Side-chain recognition between an antibody Fv and an archaeal PUA domain protein

The target, a PUA domain protein from Archaea: MRVVVADEAVPFVRDGRSAFAKHVVAVDDAIRPFDEVLIVDRFDNLIGTGKALLSACEITSFMRGVAVDVRSGTGGN

The starting Fv: VH: QVQLVESGGGVVQPGRSLRLSCAASGFTISLYDMHWVRQTPDRGLEWVAIITDFSGKTFYADSVKGRFTISRDNYKNTLYLQMNSLRAEDTAVYFCARDPDPNSDSFPMAYWGQGTLVTVSS VL: DIQMTQSPSTLSASVGDRVTITCRASQSIGNDLAWYQQKPGKAPKLLIYKASTLQTGVPSRFSGSGSGTEFTLTISGLQPDDFVTYYCLQERNGLTFGQGTKVEIK

Folding the sequences together gives this model.
């Protein structure tokens, strides 16, 4: 399952920093809290992985909060 | 130095439209969450709208949803509030405000303009 | 929607007094609460964020505490400029101000 972030947030996620709900531009509808997710840019390039902290509905509707607790960013590889 | 200057307030009749502007200086507007907040003597402070940093997602208070539109022009470094179908209860001083840090989840509005008065009267 | 109830609505005190203003949230907001000061004719000024963190340049006589649903702003040793209005703001889900507390000189 995928979470797509805005271009400006990509460097922060690649560096292993959490993805905020306000920076998510697209999300798979089936995502639930604690699901393992892939974080991608708008071109579907993998930029990190982590655990969803919000459902897809919450990620879309919340103006604040951590959407994905990033476990690993792709900055180093 | 961070500065926000609102303009465009005035007296309008119910059902009319008005566009507020907030000129930003000392920072790049698209790097921060930007808000509109309004105030009346009897209802106090009421948050109106946000446009988020980077992605530019917009969110509105229920009282204005469908009538007001927040937007920004990154070239002019200016925030806008388009107010349509104005009602008497929209009469207020309107402030623009900025969150304290870029790419941050947790800080409230730290920088405010001086406000601009909107009066909607029949 | 999260409602914020601020108390008291008006508070009378003297210079040098210690005063406490309370905000209660209708549901848990963790520590996502800020306190603002507003002088007549001016924009609100941020005092405290994340319930207890003092904003840069704010005097240390201001302090905040609380979590969950109950929060306090404490002013230790009131100064003449402190006799103004104070608002809390929750930022957990949406943004909601309390109705304000006016601090008046007695």
């Amino acid at each position: 399952m995928r979470v797509v972030v805005a271009d400006e947030a990509v460097p922060f996620v690649r560096d292993g920093r959490s993805a905020f709900a306000k920076h998510v531009v697209a999300v798979d509808d089936a995502i639930r809290p604690f699901d393992e997710v892939l974080i991608v840019d708008r071109f579907d390039n993998l930029i990190g992985t982590g655990k969803a902290l919000l459902s897809a509905c919450e990620i879309t509707s919340f103006m604040r909060g951590v959407a994905v607790d990033v476990r690993s960013g792709t900055g180093g590889n | 130095q961070v500065q926000l200057v609102e303009s465009g307030g005035g007296v309008v009749q119910p059902g009319r439209s008005l566009r507020l502007s907030c000129a930003a200086s000392g920072f790049t507007i698209s790097l921060y969450d930007m808000h509109w907040v309004r105030q009346t003597p009897d209802r106090g402070l009421e948050w109106v709208a946000i446009i988020t940093d980077f992605s530019g997602k917009t969110f509105y208070a229920d009282s204005v949803k469908g009538r007001f539109t927040i937007s920004r022009d990154n070239y002019k470094n200016t925030l806008y509030l388009q107010m349509n179908s104005l009602r008497a209860e929209d009469t207020a001083v309107y402030f623009c405000a900025r969150d304290p840090d870029p790419n941050s989840d947790s800080f409230p509005m730290a920088y405010w303009g001086q406000g601009t008065l909107v009066t909607v009267s029949s | 929607d999260i409602q914020m109830t601020q108390s008291p609505s008006t508070l009378s005190a003297s210079v040098g007094d210690r005063v406490t203003i309370t905000c209660r949230a209708s549901q848990s907001i963790g520590n996502d609460l800020a306190w603002y000061q507003q002088k007549p004719g001016k924009a609100p000024k941020l005092l405290i964020y994340k319930a207890s963190t003092l904003q840069t340049g704010v005097p240390s006589r201001f302090s905040g505490s609380g979590s969950g649903t109950e929060f306090t702003l404490t002013i230790s040793g009131l100064q003449p400029d402190d006799f103004v209005t104070y608002y809390c703001l929750q930022e957990r889900n949406g943004l909601t101000f309390g109705q304000g507390t006016k601090v008046e000189i007695k």

Binder residues are marked HC (heavy chain) or LC (light chain) and numbered sequentially along each chain. Residues without a prefix belong to the target. All structures and binding outcomes were computed, and none was measured.

The site comprised helical residues, including E8, F12, K22 and H23, the strand residue V25, and loops spanning R17 to F20 and F62 to V66. Initially, CDR-H2 lay along K22 and H23, CDR-H3 reached F12, F20 and G65, and both chains met M63 and R64. Each mutant was compared with its parent, the best design up to that point.

1. Predicted binding after HC D53P was worse than the parent's. The CDR-H2 aspartate had formed a salt bridge with K22 and a hydrogen bond to H23, whereas proline only grazed them. Proline has no polar side-chain group and restricts the backbone, either of which may have mattered.

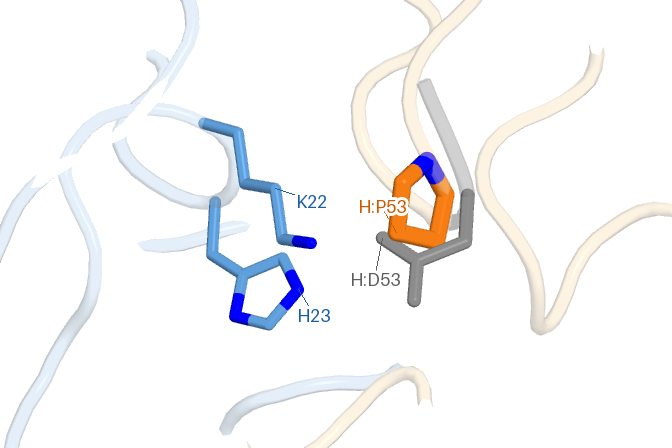
HC D53P beside K22 and H23, with the old side chain gray, the new one orange and target residues blue. Throughout, dashed lines are the polar contacts of just the one model drawn; the text goes by what most predictions agree on, which may be fewer bonds.

2. With HC D53Q/F59L in the sequence, expected affinity was lower. The parent's HC D53 had engaged K22 and H23, while framework-adjacent HC F59 in CDR-H2 rested against F62 and M63. The mutant could not be placed reliably, leaving the responsible substitution unknown.

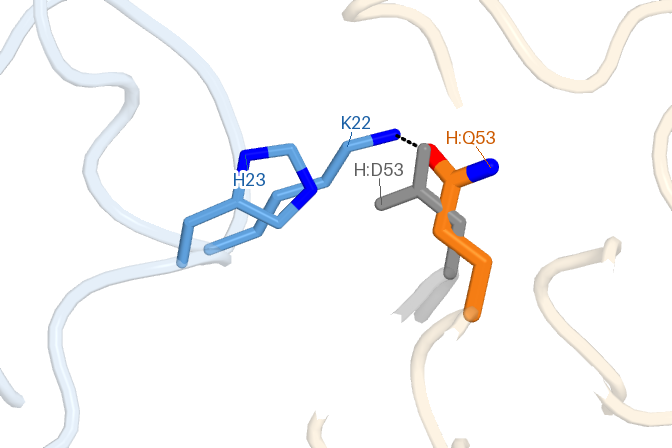
HC D53Q with target residues K22 and H23.

3. For HC S55L/LC R92N, the prediction was better binding, and this mutant became the parent. In CDR-H2, serine's hydrogen bond to the K22 backbone gave way to leucine packing against A6, H23 and V25. LC position 92, in CDR-L3, only brushed R64 before and after. Burial of nonpolar surface or removal of a positive charge near R64 could have helped, but neither was tested alone.

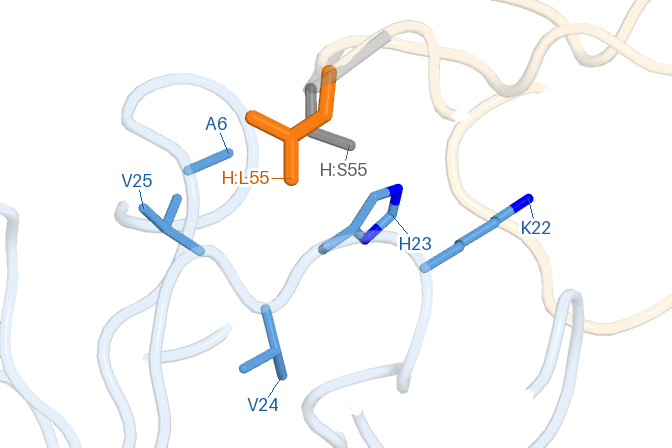
HC S55L among A6, K22, H23, V24 and V25.

4. Modelled binding after HC I50V/K57I fell far below the parent's. Both sites lay in CDR-H2. Valine still contacted M63, but isoleucine could not reproduce the lysine's hydrogen bonds to the A21 and V24 backbone and scarcely reached K22. Losing those bonds was the likelier cause, although the substitutions were not separated.

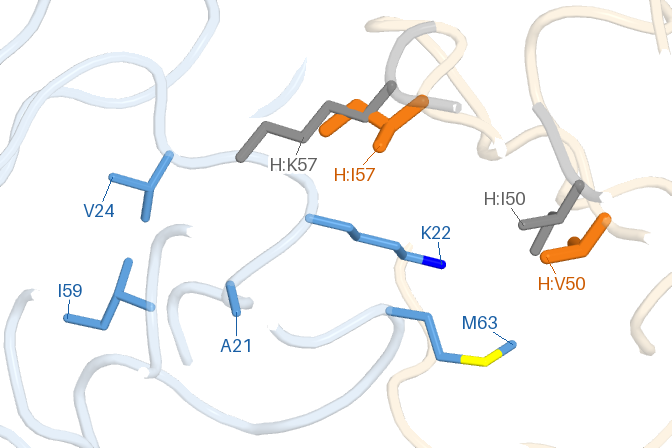
HC I50V/K57I near A21, K22, V24 and M63.

5. Once HC F54N was introduced, predicted affinity was much lower. The CDR-H2 phenylalanine had lain against E8 and H23. Asparagine hydrogen-bonded to E8 but lost H23, and HC D53 and HC N103 also lost contacts with that histidine. The new bond apparently could not replace a broad aromatic surface.

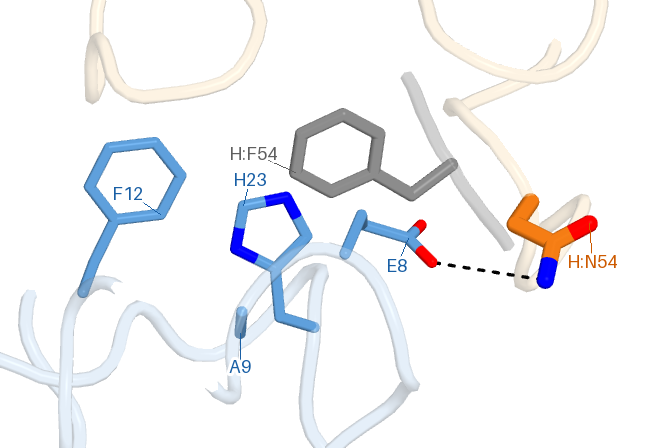
HC F54N with E8, A9, F12 and H23.

6. For HC L55F/LC L95M, the computed verdict was far worse. Phenylalanine kept V25 but lost the leucine's contacts with A6 and H23. In CDR-L3, methionine left M63 and only skimmed R64, while the salt bridge from HC D105 to R64 disappeared. Both replacements were hydrophobic, which suggested a problem of shape at one or both sites.

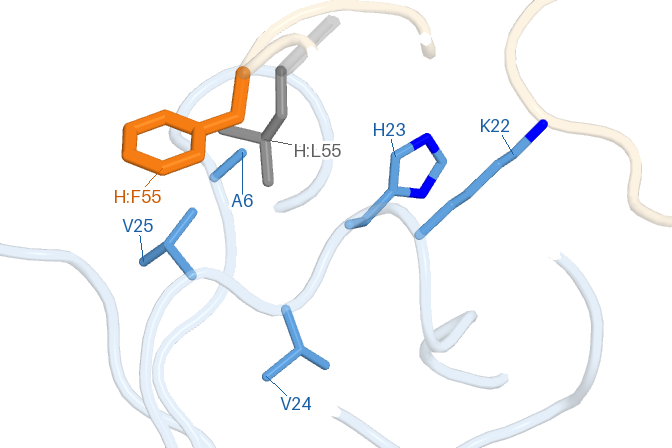
HC L55F near A6, H23 and V25.

7. Predicted binding after LC K50E was on par with that of the parent, which was retained. The CDR-L2 lysine had sat close to the like-charged R64, but glutamate made no persistent target contact. Reversing the charge relieved an apparent repulsion without creating a salt bridge.

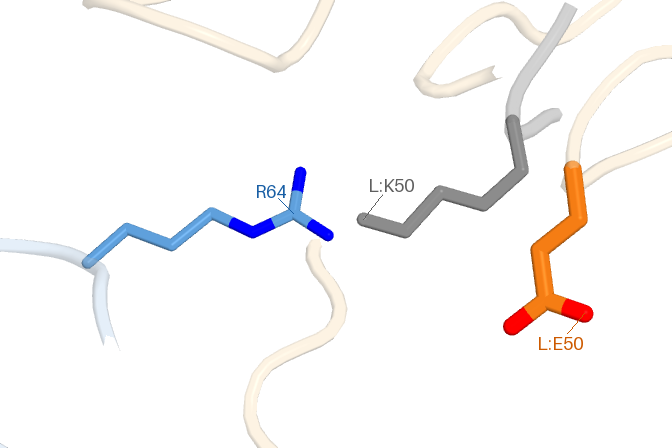
LC K50E and target residue R64.

8. With HC D33R in place, expected affinity was much lower. The CDR-H1 aspartate had packed against K22 and paired with its charge. No dependable binding arrangement emerged for the mutant, but a larger, positive side chain would plausibly crowd and repel that lysine.

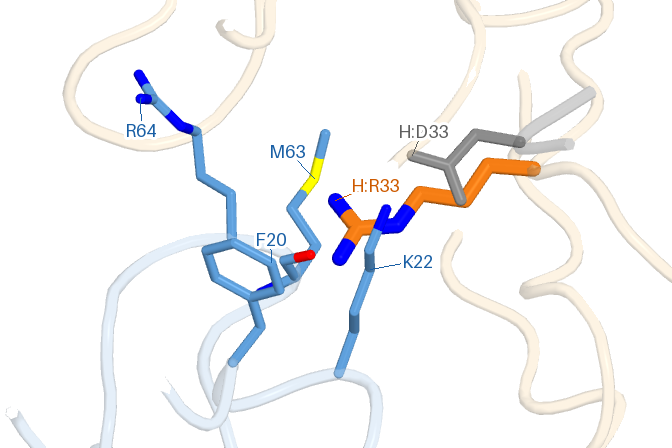
HC D33R laid onto the parent's pose, with F20, K22, M63 and R64.

9. For LC D32Y/L95F, the prediction was worse binding. In CDR-L1, tyrosine gave up the aspartate's salt bridge to R64 and found no stable contact. Phenylalanine touched both M63 and R64, but HC I50 lost M63 and HC D105 lost its backbone hydrogen bond to R64. Lost charge pairing, crowding or both could have been responsible.

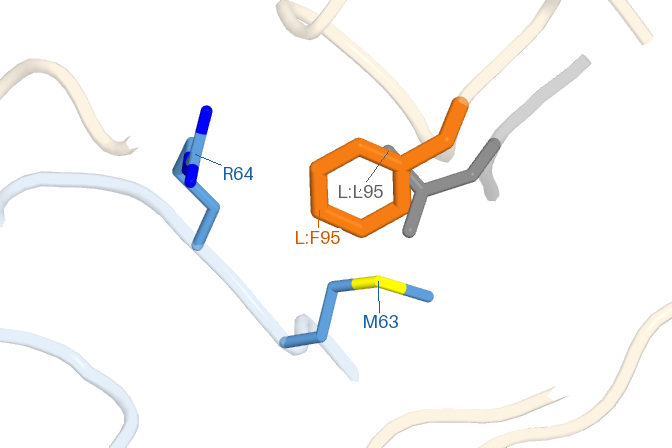
LC L95F beside M63 and R64.

10. Modelled binding after HC S104K was weaker than the parent's. The CDR-H3 serine had hydrogen-bonded to K22 through its backbone, whereas lysine made only glancing contact with F20. Its neighbours also lost hydrogen bonds to H23 and R64. Serine probably supported a loop shape that positioned these groups.

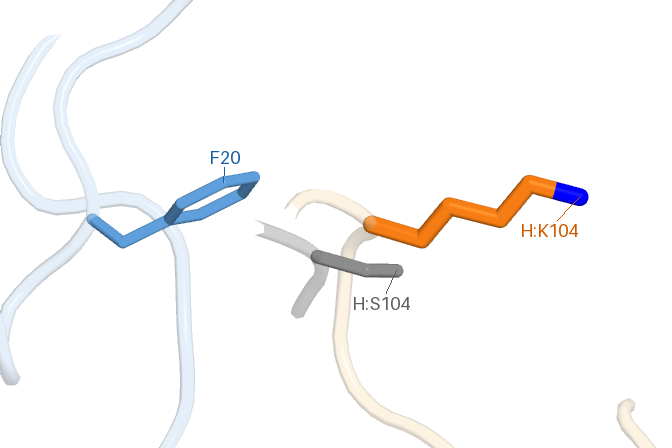
HC S104K and target residue F20.

11. Once HC D53F/S104Q was present, predicted affinity dropped sharply. Two small polar residues that had engaged K22, one also bonding to H23, were replaced by larger ones. Crowding was plausible, but the modelled complex was too uncertain to explain the result.

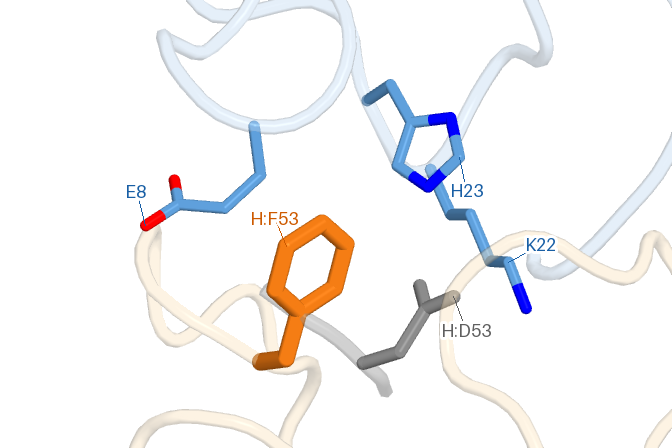
HC D53F with E8, K22 and H23.

12. For HC F54D, the computed verdict was far worse. Aspartate made backbone-mediated hydrogen bonds with E8 but brought a negative charge close to it and lost the ring's contact with H23. HC D53, HC K57 and HC S104 each lost an interaction with K22. As with asparagine, missing aromatic packing probably mattered, here compounded by repulsion.

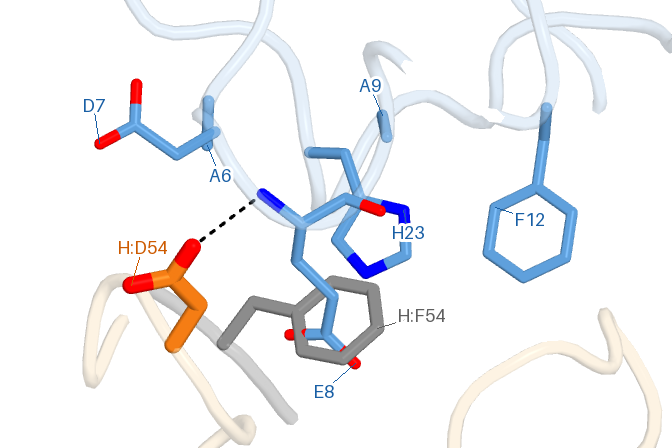
HC F54D near E8, A9, F12 and H23.

13. Predicted binding after HC D33E/K57T was far poorer than the parent's. The longer glutamate formed salt bridges with both K22 and R64, but threonine abandoned the lysine's backbone partners, A21 and V24. HC S104 lost its bond to K22, and HC D105 its bonds to R64. New charge pairs evidently did not offset the disruption, whichever substitution caused it.

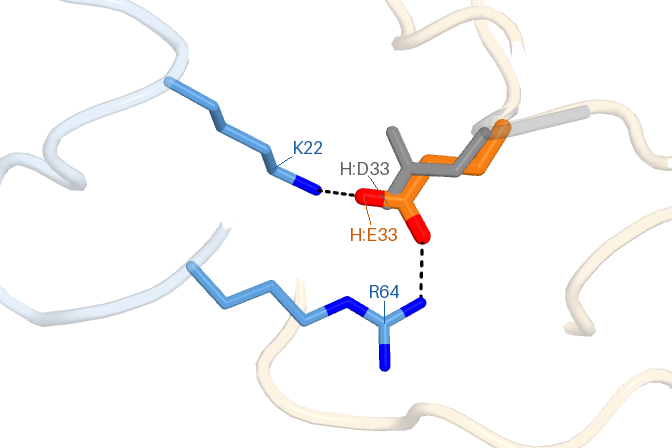
HC D33E with K22 and R64.

14. With HC S104G/D105N in CDR-H3, expected affinity was lower. Glycine lost the backbone hydrogen bond to K22. Asparagine preserved the contact with F20 and the bond to the G65 backbone, but none of the aspartate's interactions with R64. Greater flexibility and lost charge were both reasonable explanations.

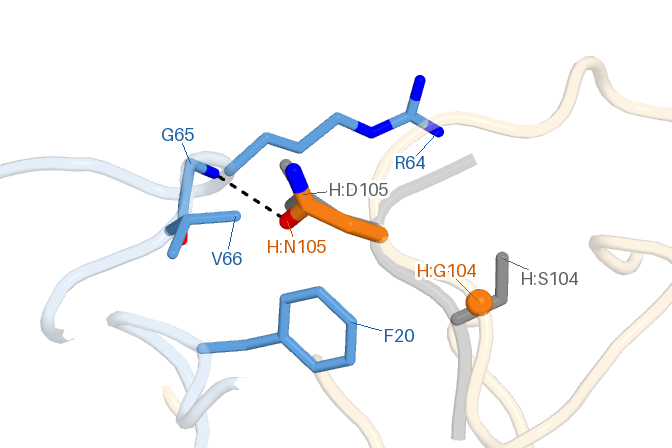
HC S104G/D105N near F20, R64, G65 and V66.

15. For HC N103Y, the prediction was far better binding, and it was carried forward. The CDR-H3 asparagine had touched F12 and hydrogen-bonded to H23. Tyrosine packed against A9, F12, R17, F20 and H23, bonded to R17 through its own backbone, and hydrogen-bonded to the S18 backbone. HC F54 also gained contact with A9. The ring appeared to fill an aromatic-lined recess while its hydroxyl found a polar partner.

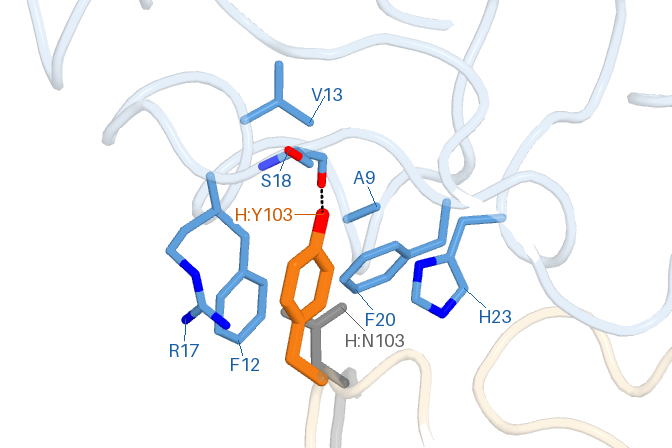
HC N103Y among A9, F12, R17, S18, F20 and H23.

16. Modelled binding after HC D53S/L55T was better than the parent's, making this the new parent. Serine kept the hydrogen bond to H23 but gave up the K22 salt bridge. Threonine relinquished A6 and V25, stayed against H23, and restored the bond to the K22 backbone once made by HC S55. Compact hydroxyl side chains seemed to suit this stretch as a pair.

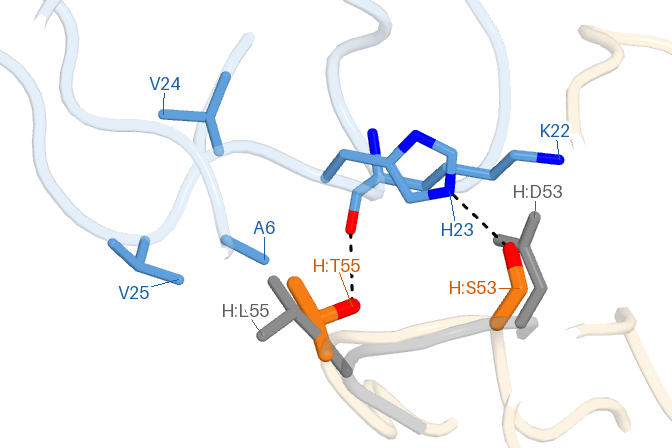
HC D53S/L55T near A6, K22, H23 and V25.

17. Once HC D33E/F54D was introduced, predicted affinity was much lower. Glutamate retained the packing and salt bridge with K22. Aspartate at HC position 54 touched A6 but lost A9 and H23 and again faced the charge of E8, while HC S53 lost its bond to H23. Since HC F54D alone had been very unfavorable, it was the likelier cause.

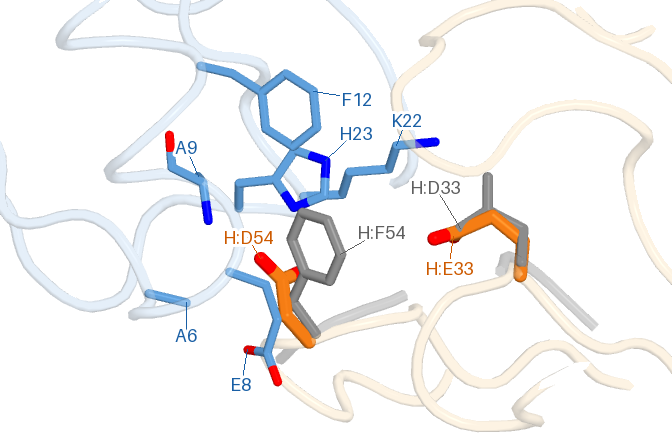
HC D33E/F54D with A6, E8, A9, K22 and H23.

18. For the reversion HC S53D, the computed verdict was worse. Aspartate kept serine's hydrogen bond to H23 and recovered both packing against it and the K22 salt bridge. Serine was thus preferred alongside HC T55, although the contacts did not explain why. The cost of stripping water from a carboxylate may have outweighed its interactions.

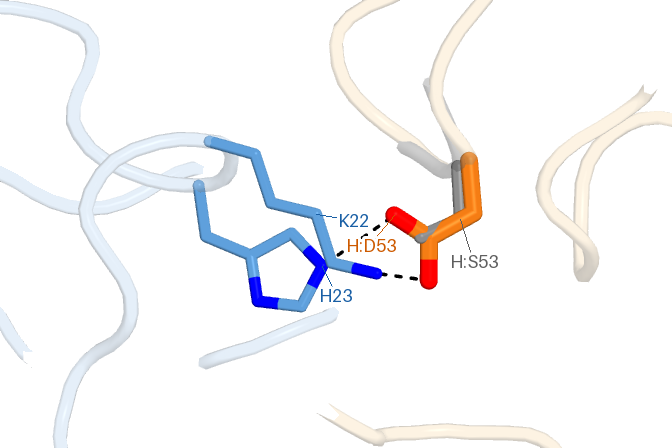
HC S53D beside K22 and H23.

The best design was mutant 16, which carried HC D53S/S55T/N103Y and LC R92N. Its complex was modelled with confidence, and its predicted binding was far better than that of the starting Fv.

Its sequence: VH: QVQLVESGGGVVQPGRSLRLSCAASGFTISLYDMHWVRQTPDRGLEWVAIITSFTGKTFYADSVKGRFTISRDNYKNTLYLQMNSLRAEDTAVYFCARDPDPYSDSFPMAYWGQGTLVTVSS VL: DIQMTQSPSTLSASVGDRVTITCRASQSIGNDLAWYQQKPGKAPKLLIYKASTLQTGVPSRFSGSGSGTEFTLTISGLQPDDFVTYYCLQENNGLTFGQGTKVEIK

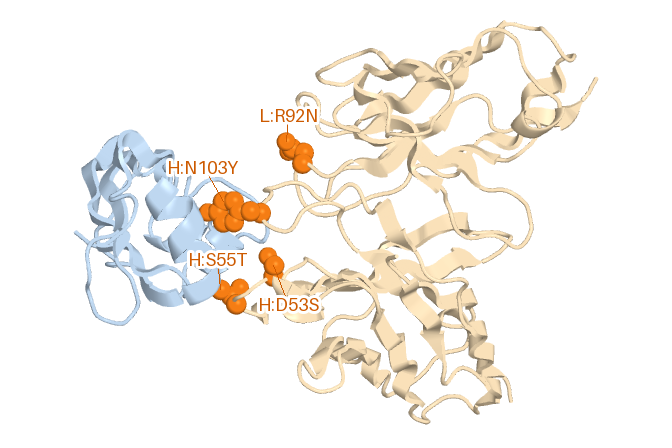
The whole final complex, with the target pale blue, the binder pale orange and side chains that differ from the start as orange spheres.

The predictions favored aromatic side chains at two positions: tyrosine at HC 103, among F12, F20 and H23, and phenylalanine at HC 54, against E8, A9 and H23. Around K22 and H23, they favored aspartate at HC 33, small hydroxyl side chains at HC 53 and HC 55, and serine at HC 104. Lysine at HC 57 was long enough to bond to the A21 and V24 backbone. In the best design, HC W47, HC I50, HC F59, HC F107 and LC L95 surrounded M63, while aspartates at HC 105 and LC 32 paired with R64. Support for keeping HC K57 and the residues around M63 and R64 came only from contacts and double mutants.

The predictions disfavored arginine at HC 33, proline at HC 53, lysine at HC 104 and small polar or acidic residues at HC 54. Mutants with bulkier residues at HC 53 or LC 95, or phenylalanine at HC 55, also fared poorly, though always with a second substitution. An added salt bridge or hydrogen bond did not by itself ensure better predicted binding. The target appeared to reward close aromatic packing that left the surrounding backbone hydrogen bonds intact.